Mutating a helical minibinder against a PadR family regulator

The starting design was a 74-residue minibinder that laid two helices across a mostly helical face of its target, a PadR family transcriptional regulator from Ignisphaera aggregans.

Target sequence: MNSEIEFDRDYRYIIEEPFIKGLLRILILSALKEGEKRGYQVYRYIVNKIRLKVSLSTMYTLLKELKDKDFIVNIEGVYHLTEKGRKALEIFMRKYNDIKSIFI

Starting binder: MSEKEKIEEEIEEIIENLEDHTEAFKHFTQKLKNLIEDGKATKKQKLDTIEIIENVVRDIEHNTKELKKAVKRL

In the middle of the interface, binder H21, A24, F28 and V56 covered target L56, S57 and Y60. On one side, binder D59 formed a salt bridge with target R38 and joined binder N17, H62 and N63 around target Y40. On the other, binder D48, E51 and I52 surrounded target K64. All structures, and all judgments of whether a mutation helped, hurt or preserved binding, came from computation rather than measurement.

Below, "the reference" means the best design at that point, from which each mutant was made. Residues belong to the binder unless marked as the target's.

1. E16Y left the modelled interaction about as strong as in the starting design. Neither the glutamate nor the tyrosine at this helix 1 position kept a steady contact with the target, so the ring apparently found nothing to rest on. The mutation was not kept.

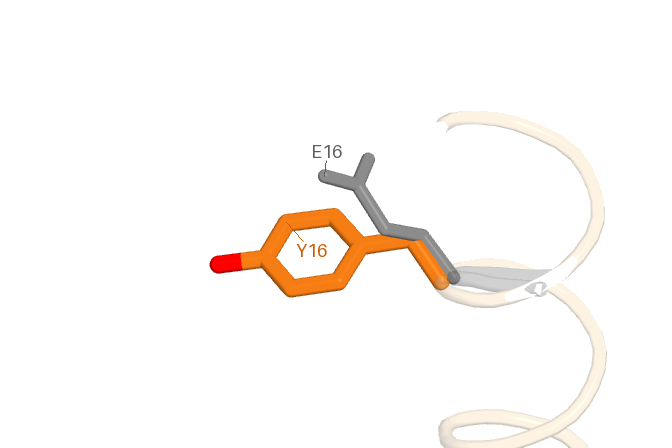
E16Y, with the old side chain in gray and the new one in orange; target residues, blue in other close-ups, are too distant to appear. Here and below, any dashes link polar atoms that lie close in one sampled model; some don't hold up in repeat predictions, and the text doesn't count them.

2. I52E gave a poorer predicted binder. The helix 2 isoleucine had rested against target K64. Glutamate still did so and added a hydrogen bond to target T61, but that probably did not repay the cost of taking a charged group partly out of water.

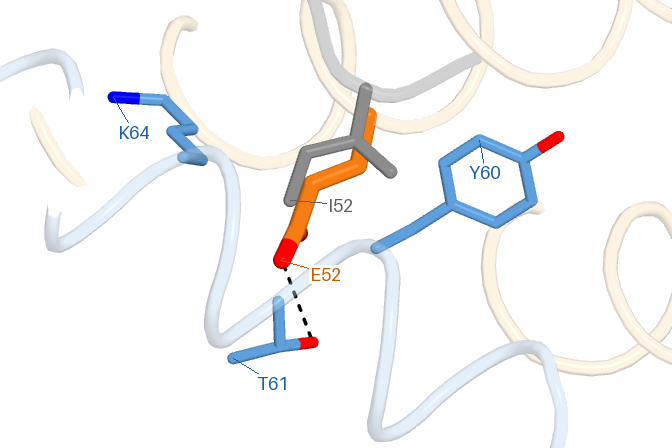
I52E beside target Y60, T61 and K64.

3. With F28Y, the design was far less likely to bind, by the model. The helix 1 phenylalanine had lain against target S57 and Y60, whereas the mutant could not be placed on the target with confidence. Tyrosine adds only a hydroxyl, which suggests a snug site with no room or no partner for a polar tip.

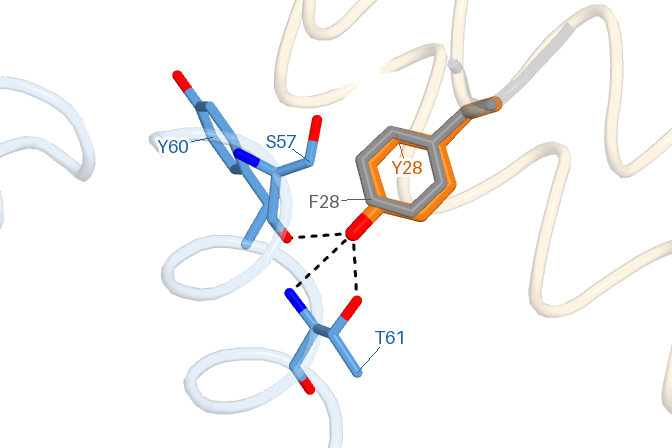
F28Y with target S57, Y60 and T61.

4. D20L and V71I together were predicted to stabilize the complex. On helix 1, D20 had only grazed target Y43 and L56, while leucine settled against target Y43. Position 71, on helix 2, had no lasting contact in either form. Elsewhere, D59 drew closer to target R38 and H62 lost its hydrogen bond to that arginine. A nonpolar side chain meeting an aromatic ring is the likelier source of the gain, although neither mutation was tested alone. Both were carried into the new reference.

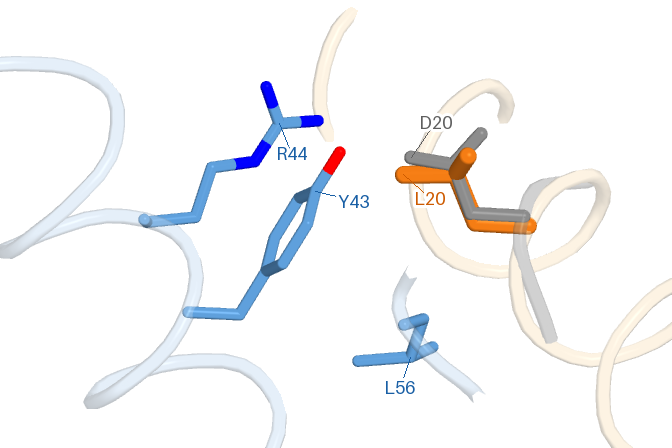
D20L near target Y43, R44 and L56.

5. I52M made the modelled interaction much weaker. In this reference, I52 touched both Y60 and K64 of the target. Methionine kept the lysine contact but traded target Y60 for T61. The compact, branched isoleucine may fill this space better than a longer, flexible chain, though the contacts hardly account for so large a loss.

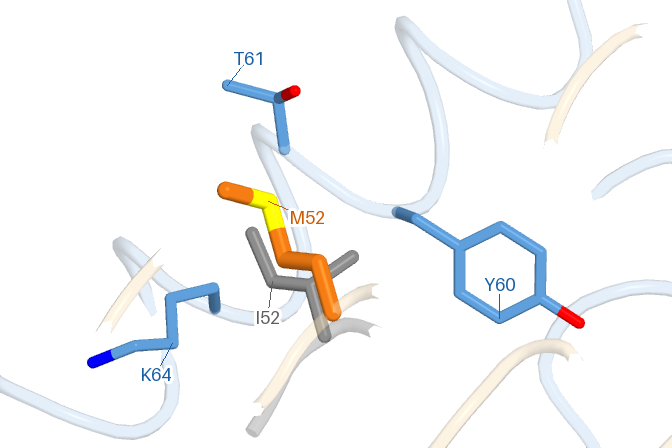
I52M among target Y60, T61 and K64.

6. Combining F28Y with E51R produced a far poorer predicted binder, with no reliable placement on the target. F28 had sat against target S57 and Y60, and E51, on helix 2, had formed salt bridges with target K64 and K67. Arginine would be expected to repel those lysines. However, F28Y alone had been very damaging in the starting design, so the cost of the charge reversal remained unknown.

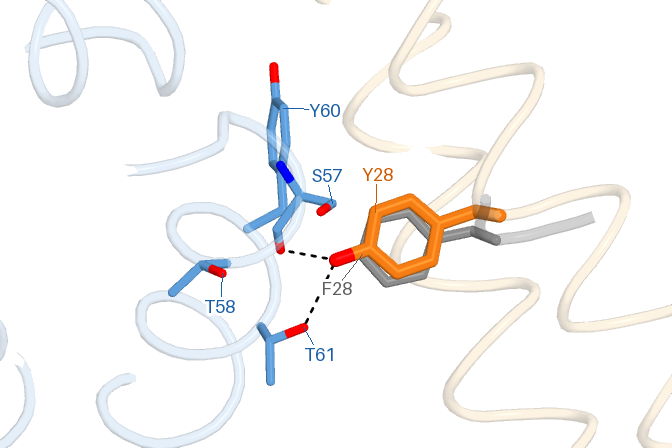
F28Y with target S57, T58, Y60 and T61.

7. E13Q plus A24D, both on helix 1, left the design much less likely to bind, by the model. E13 had only brushed target R44, while the methyl group of A24 sat against target L56. No trustworthy bound structure emerged for the mutant. A carboxylate pressed against a leucine is a plausible cause, but this pair alone could not separate the two mutations.

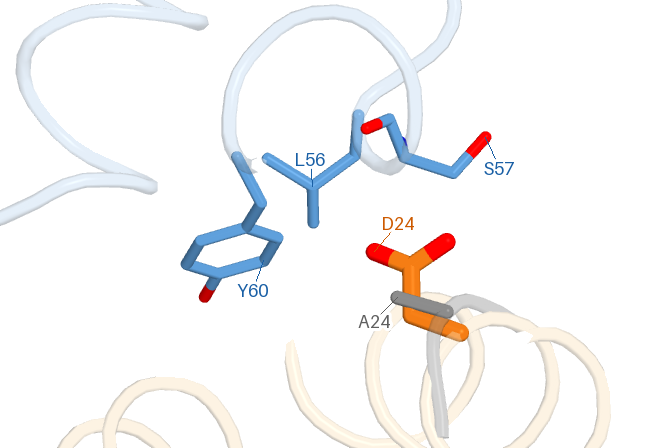
A24D next to target L56, S57 and Y60.

8. I52W with D59F was predicted to destabilize the complex severely, and the binder's position became uncertain. I52 had fitted against target Y60 and K64. Further along helix 2, D59 had paired with target R38, leaned on target Y40 and hydrogen-bonded to target Y60. Phenylalanine can make neither polar interaction, and tryptophan may have been too bulky, so either mutation could have been responsible.

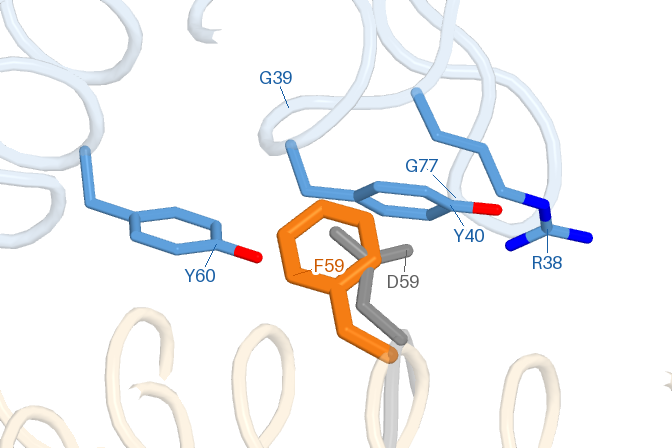
D59F, laid onto the earlier design's pose, with target R38, G39, Y40, Y60 and G77.

9. E13Q alone was neither a better nor a poorer predicted binder, and it was not kept. Glutamine skimmed target R44 just as glutamate had, so the charge seemed to matter little. This pointed to A24D as the damaging mutation in mutant 7.

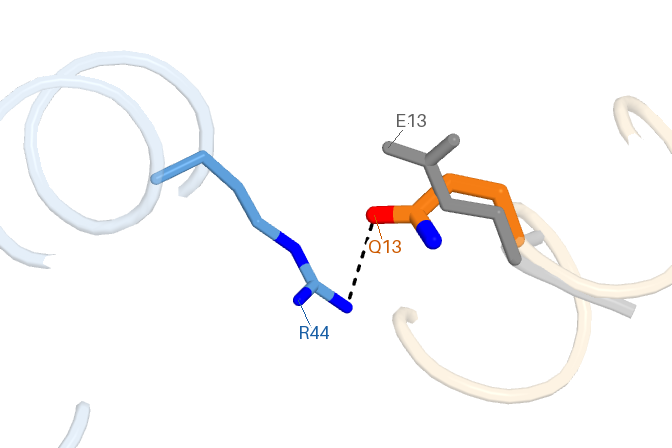
E13Q and target R44.

10. With N17T and N55D, the modelled interaction stayed about level. On helix 1, threonine kept the contact with target Y40 but lost the asparagine's hydrogen bond to target R44. On helix 2, aspartate preserved the contacts with target Y60 and Y79 and added a salt bridge to target K67. Among other shifts, the salt bridge that E16 had by then formed with target R44 disappeared. Gains and losses may have cancelled, and the reference was unchanged.

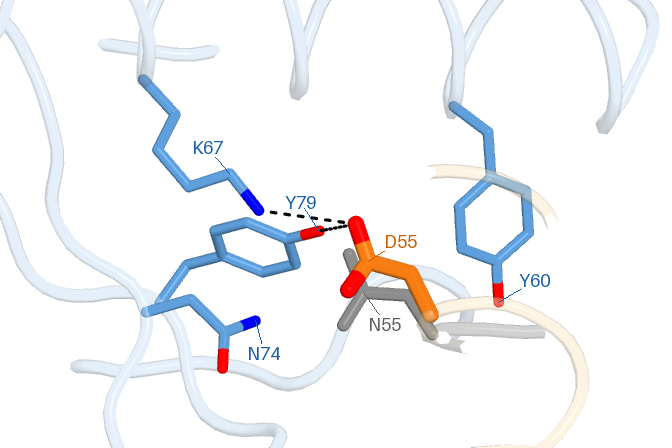
N55D with target Y60, K67, N74 and Y79.

11. H21L yielded a better predicted binder. The helix 1 histidine had touched target Y40, L56 and Y60, with a hydrogen bond to the last. Leucine kept only the nonpolar contacts with target L56 and Y60. This patch probably suits a hydrophobic side chain more than a polar ring, whose hydrogen bond may not have covered the cost of burying it. L21 joined L20 and I71 in the reference.

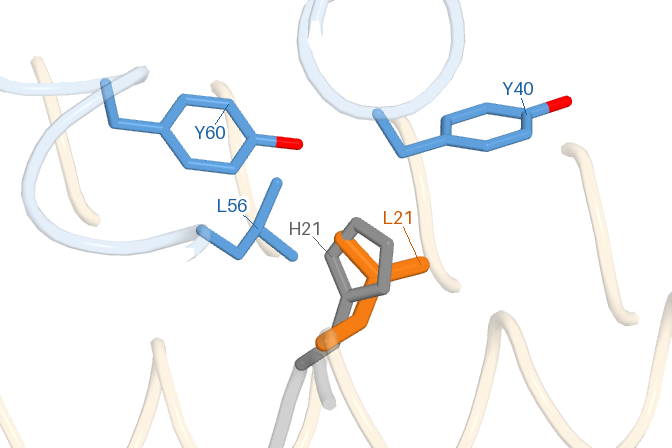
H21L against target Y40, L56 and Y60.

12. N17K weakened the modelled interaction sharply. Lysine still lay against target Y40, but both the hydrogen bond from position 17 and the salt bridge from E16 to target R44 were gone. D59 and H62 also stopped packing against target Y40. Mutant 10 had lost the same two arginine contacts without a net penalty, so the likelier trouble was a long, positive side chain near target R44 that also unsettled its neighbours.

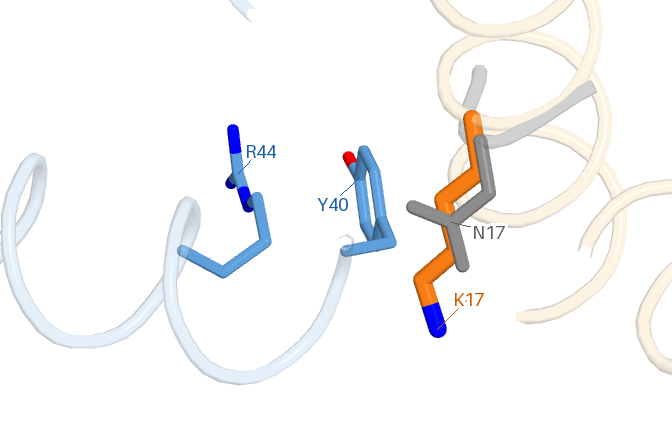
N17K with target Y40 and R44.

13. D48L was predicted to destabilize the complex greatly. The helix 2 aspartate had formed a salt bridge with target K64, despite lying near the negative charge of target D68. Leucine still touched the lysine but could not pair with its charge. Hydrogen bonds from N55 to target N74 and from D59 to the backbone of target G39 were lost too. The salt bridge was apparently worth more than relief from the nearby repulsion.

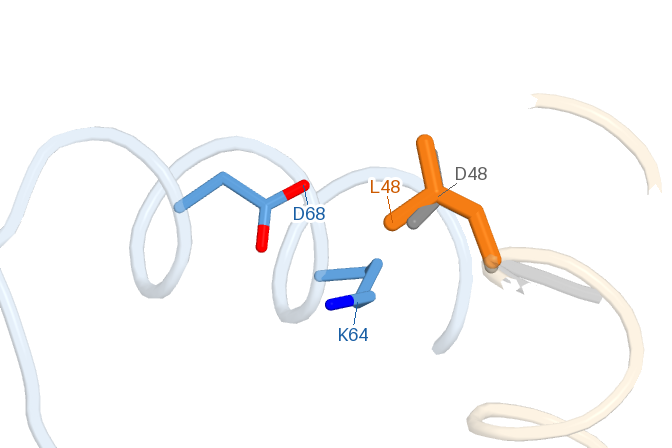
D48L beside target K64 and D68.

14. The R58K mutant was about as likely to bind as the reference, by the model, and was set aside. Either side chain on helix 2 made only glancing contact with target R38, E76 and G77, as fits a tolerant position on the rim. N55 lost its hydrogen bond to target N74 at no evident cost.

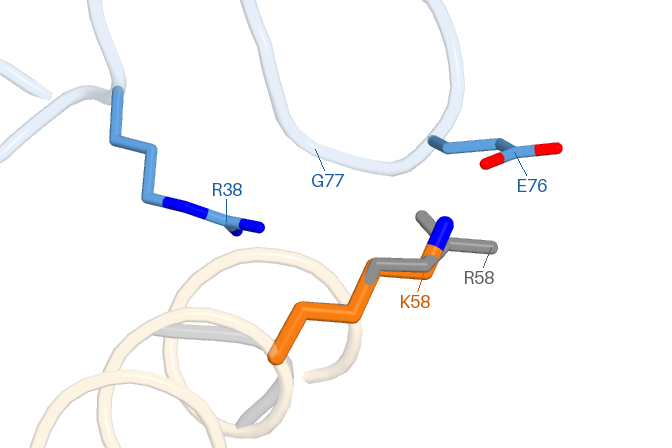
R58K near target R38, E76 and G77.

15. E13R together with N63F made a poorer predicted binder. Arginine gave up the faint contact of E13 with target R44, and E16 and N17 lost their bonds to that residue as well. On helix 2, phenylalanine lay against target Y40 as asparagine had. Repulsion between the arginines or crowding around the tyrosine could explain the result, but neither mutation was isolated.

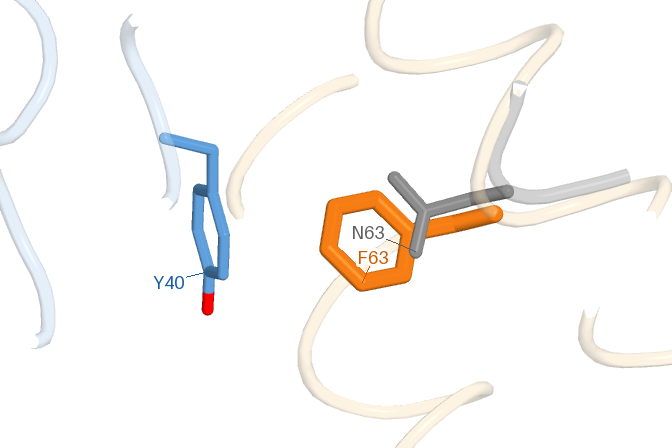
N63F and target Y40.

16. E13Y had no clear effect on the strength of the modelled interaction. Tyrosine made fuller contact with target R44 than glutamate had, yet extra contact at this edge apparently added little. The reference kept E13.

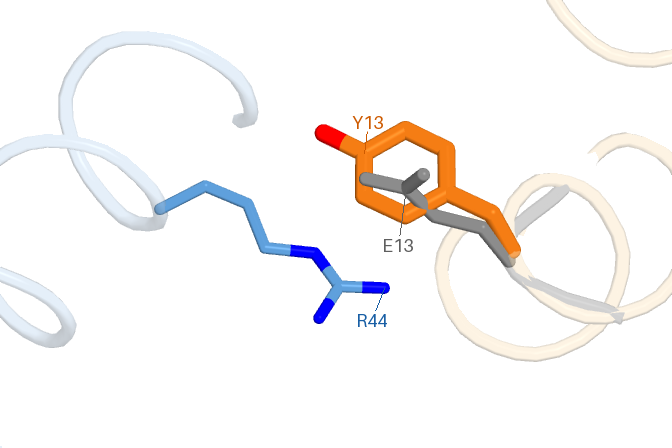
E13Y alongside target R44.

17. After D59E, the design was far less likely to bind, by the model. Glutamate retained the salt bridge with target R38 and the contact with target Y40, but lost the hydrogen bonds to target Y60 and the backbone of target G39. One extra methylene probably carried the carboxylate past the spot where it could serve all these partners. New bonds from E13 to target R44 and from H62 to target R38 did not compensate.

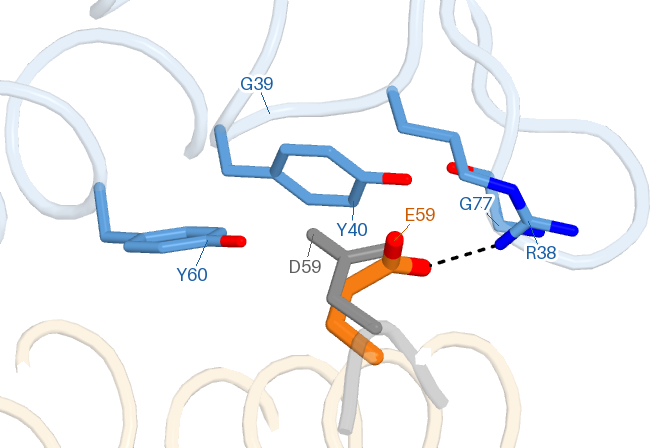
D59E among target R38, G39, Y40, Y60 and G77.

18. D48V made the modelled interaction weaker. Like leucine, valine touched target K64 without replacing the salt bridge, and I52 also slipped off target Y60. Both results suggest that position 48 needs its negative charge, although the contacts did not clearly show why valine cost less.

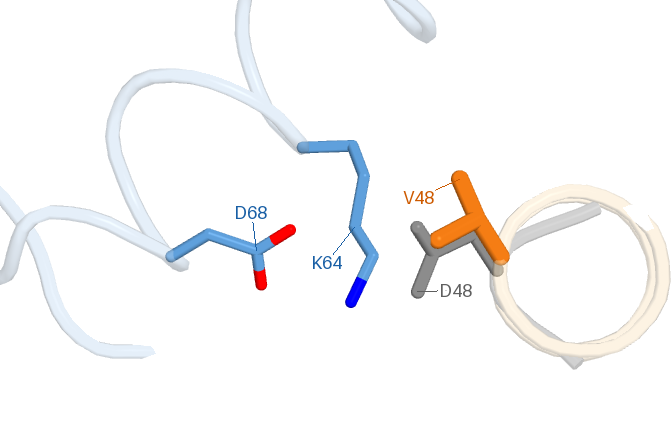
D48V with target K64 and D68.

The best design overall was mutant 11, carrying D20L, H21L and V71I. It was a far better predicted binder than the starting design, and its interface was modelled with confidence.

Final binder: MSEKEKIEEEIEEIIENLELLTEAFKHFTQKLKNLIEDGKATKKQKLDTIEIIENVVRDIEHNTKELKKAIKRL

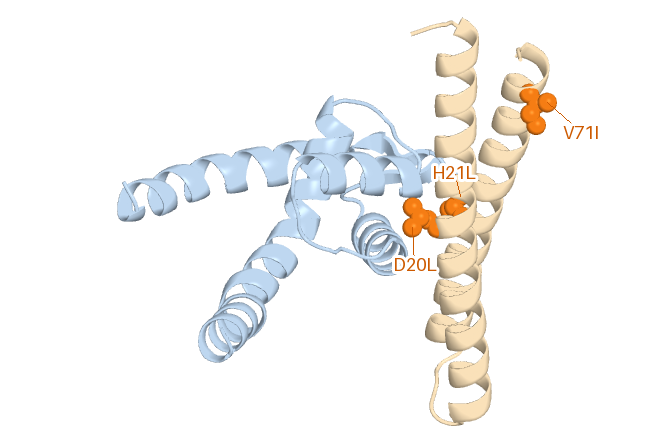
The final complex, with the target in pale blue, the binder in pale orange and the side chains changed by D20L, H21L and V71I as orange spheres.

Against this target, the predictions favored a closely fitted nonpolar centre: leucine at 21 against target L56 and Y60, a small alanine at 24, phenylalanine at 28 and isoleucine at 52. Leucine at 20 probably extended that patch onto target Y43. On the flanks, they favored aspartate at 59 to reach target R38, G39 and Y60 at once, and aspartate at 48 to pair with target K64, supported by glutamate at 51, which was never changed alone. A small, neutral polar residue suited position 17, while positions 13 and 58 tolerated some variation.

The changes to avoid, by the same predictions, were a hydroxyl on the ring at 28, a charged or longer side chain at 52, lysine at 17, a nonpolar residue at 48, a longer acid at 59 and, most likely, an acid at 24.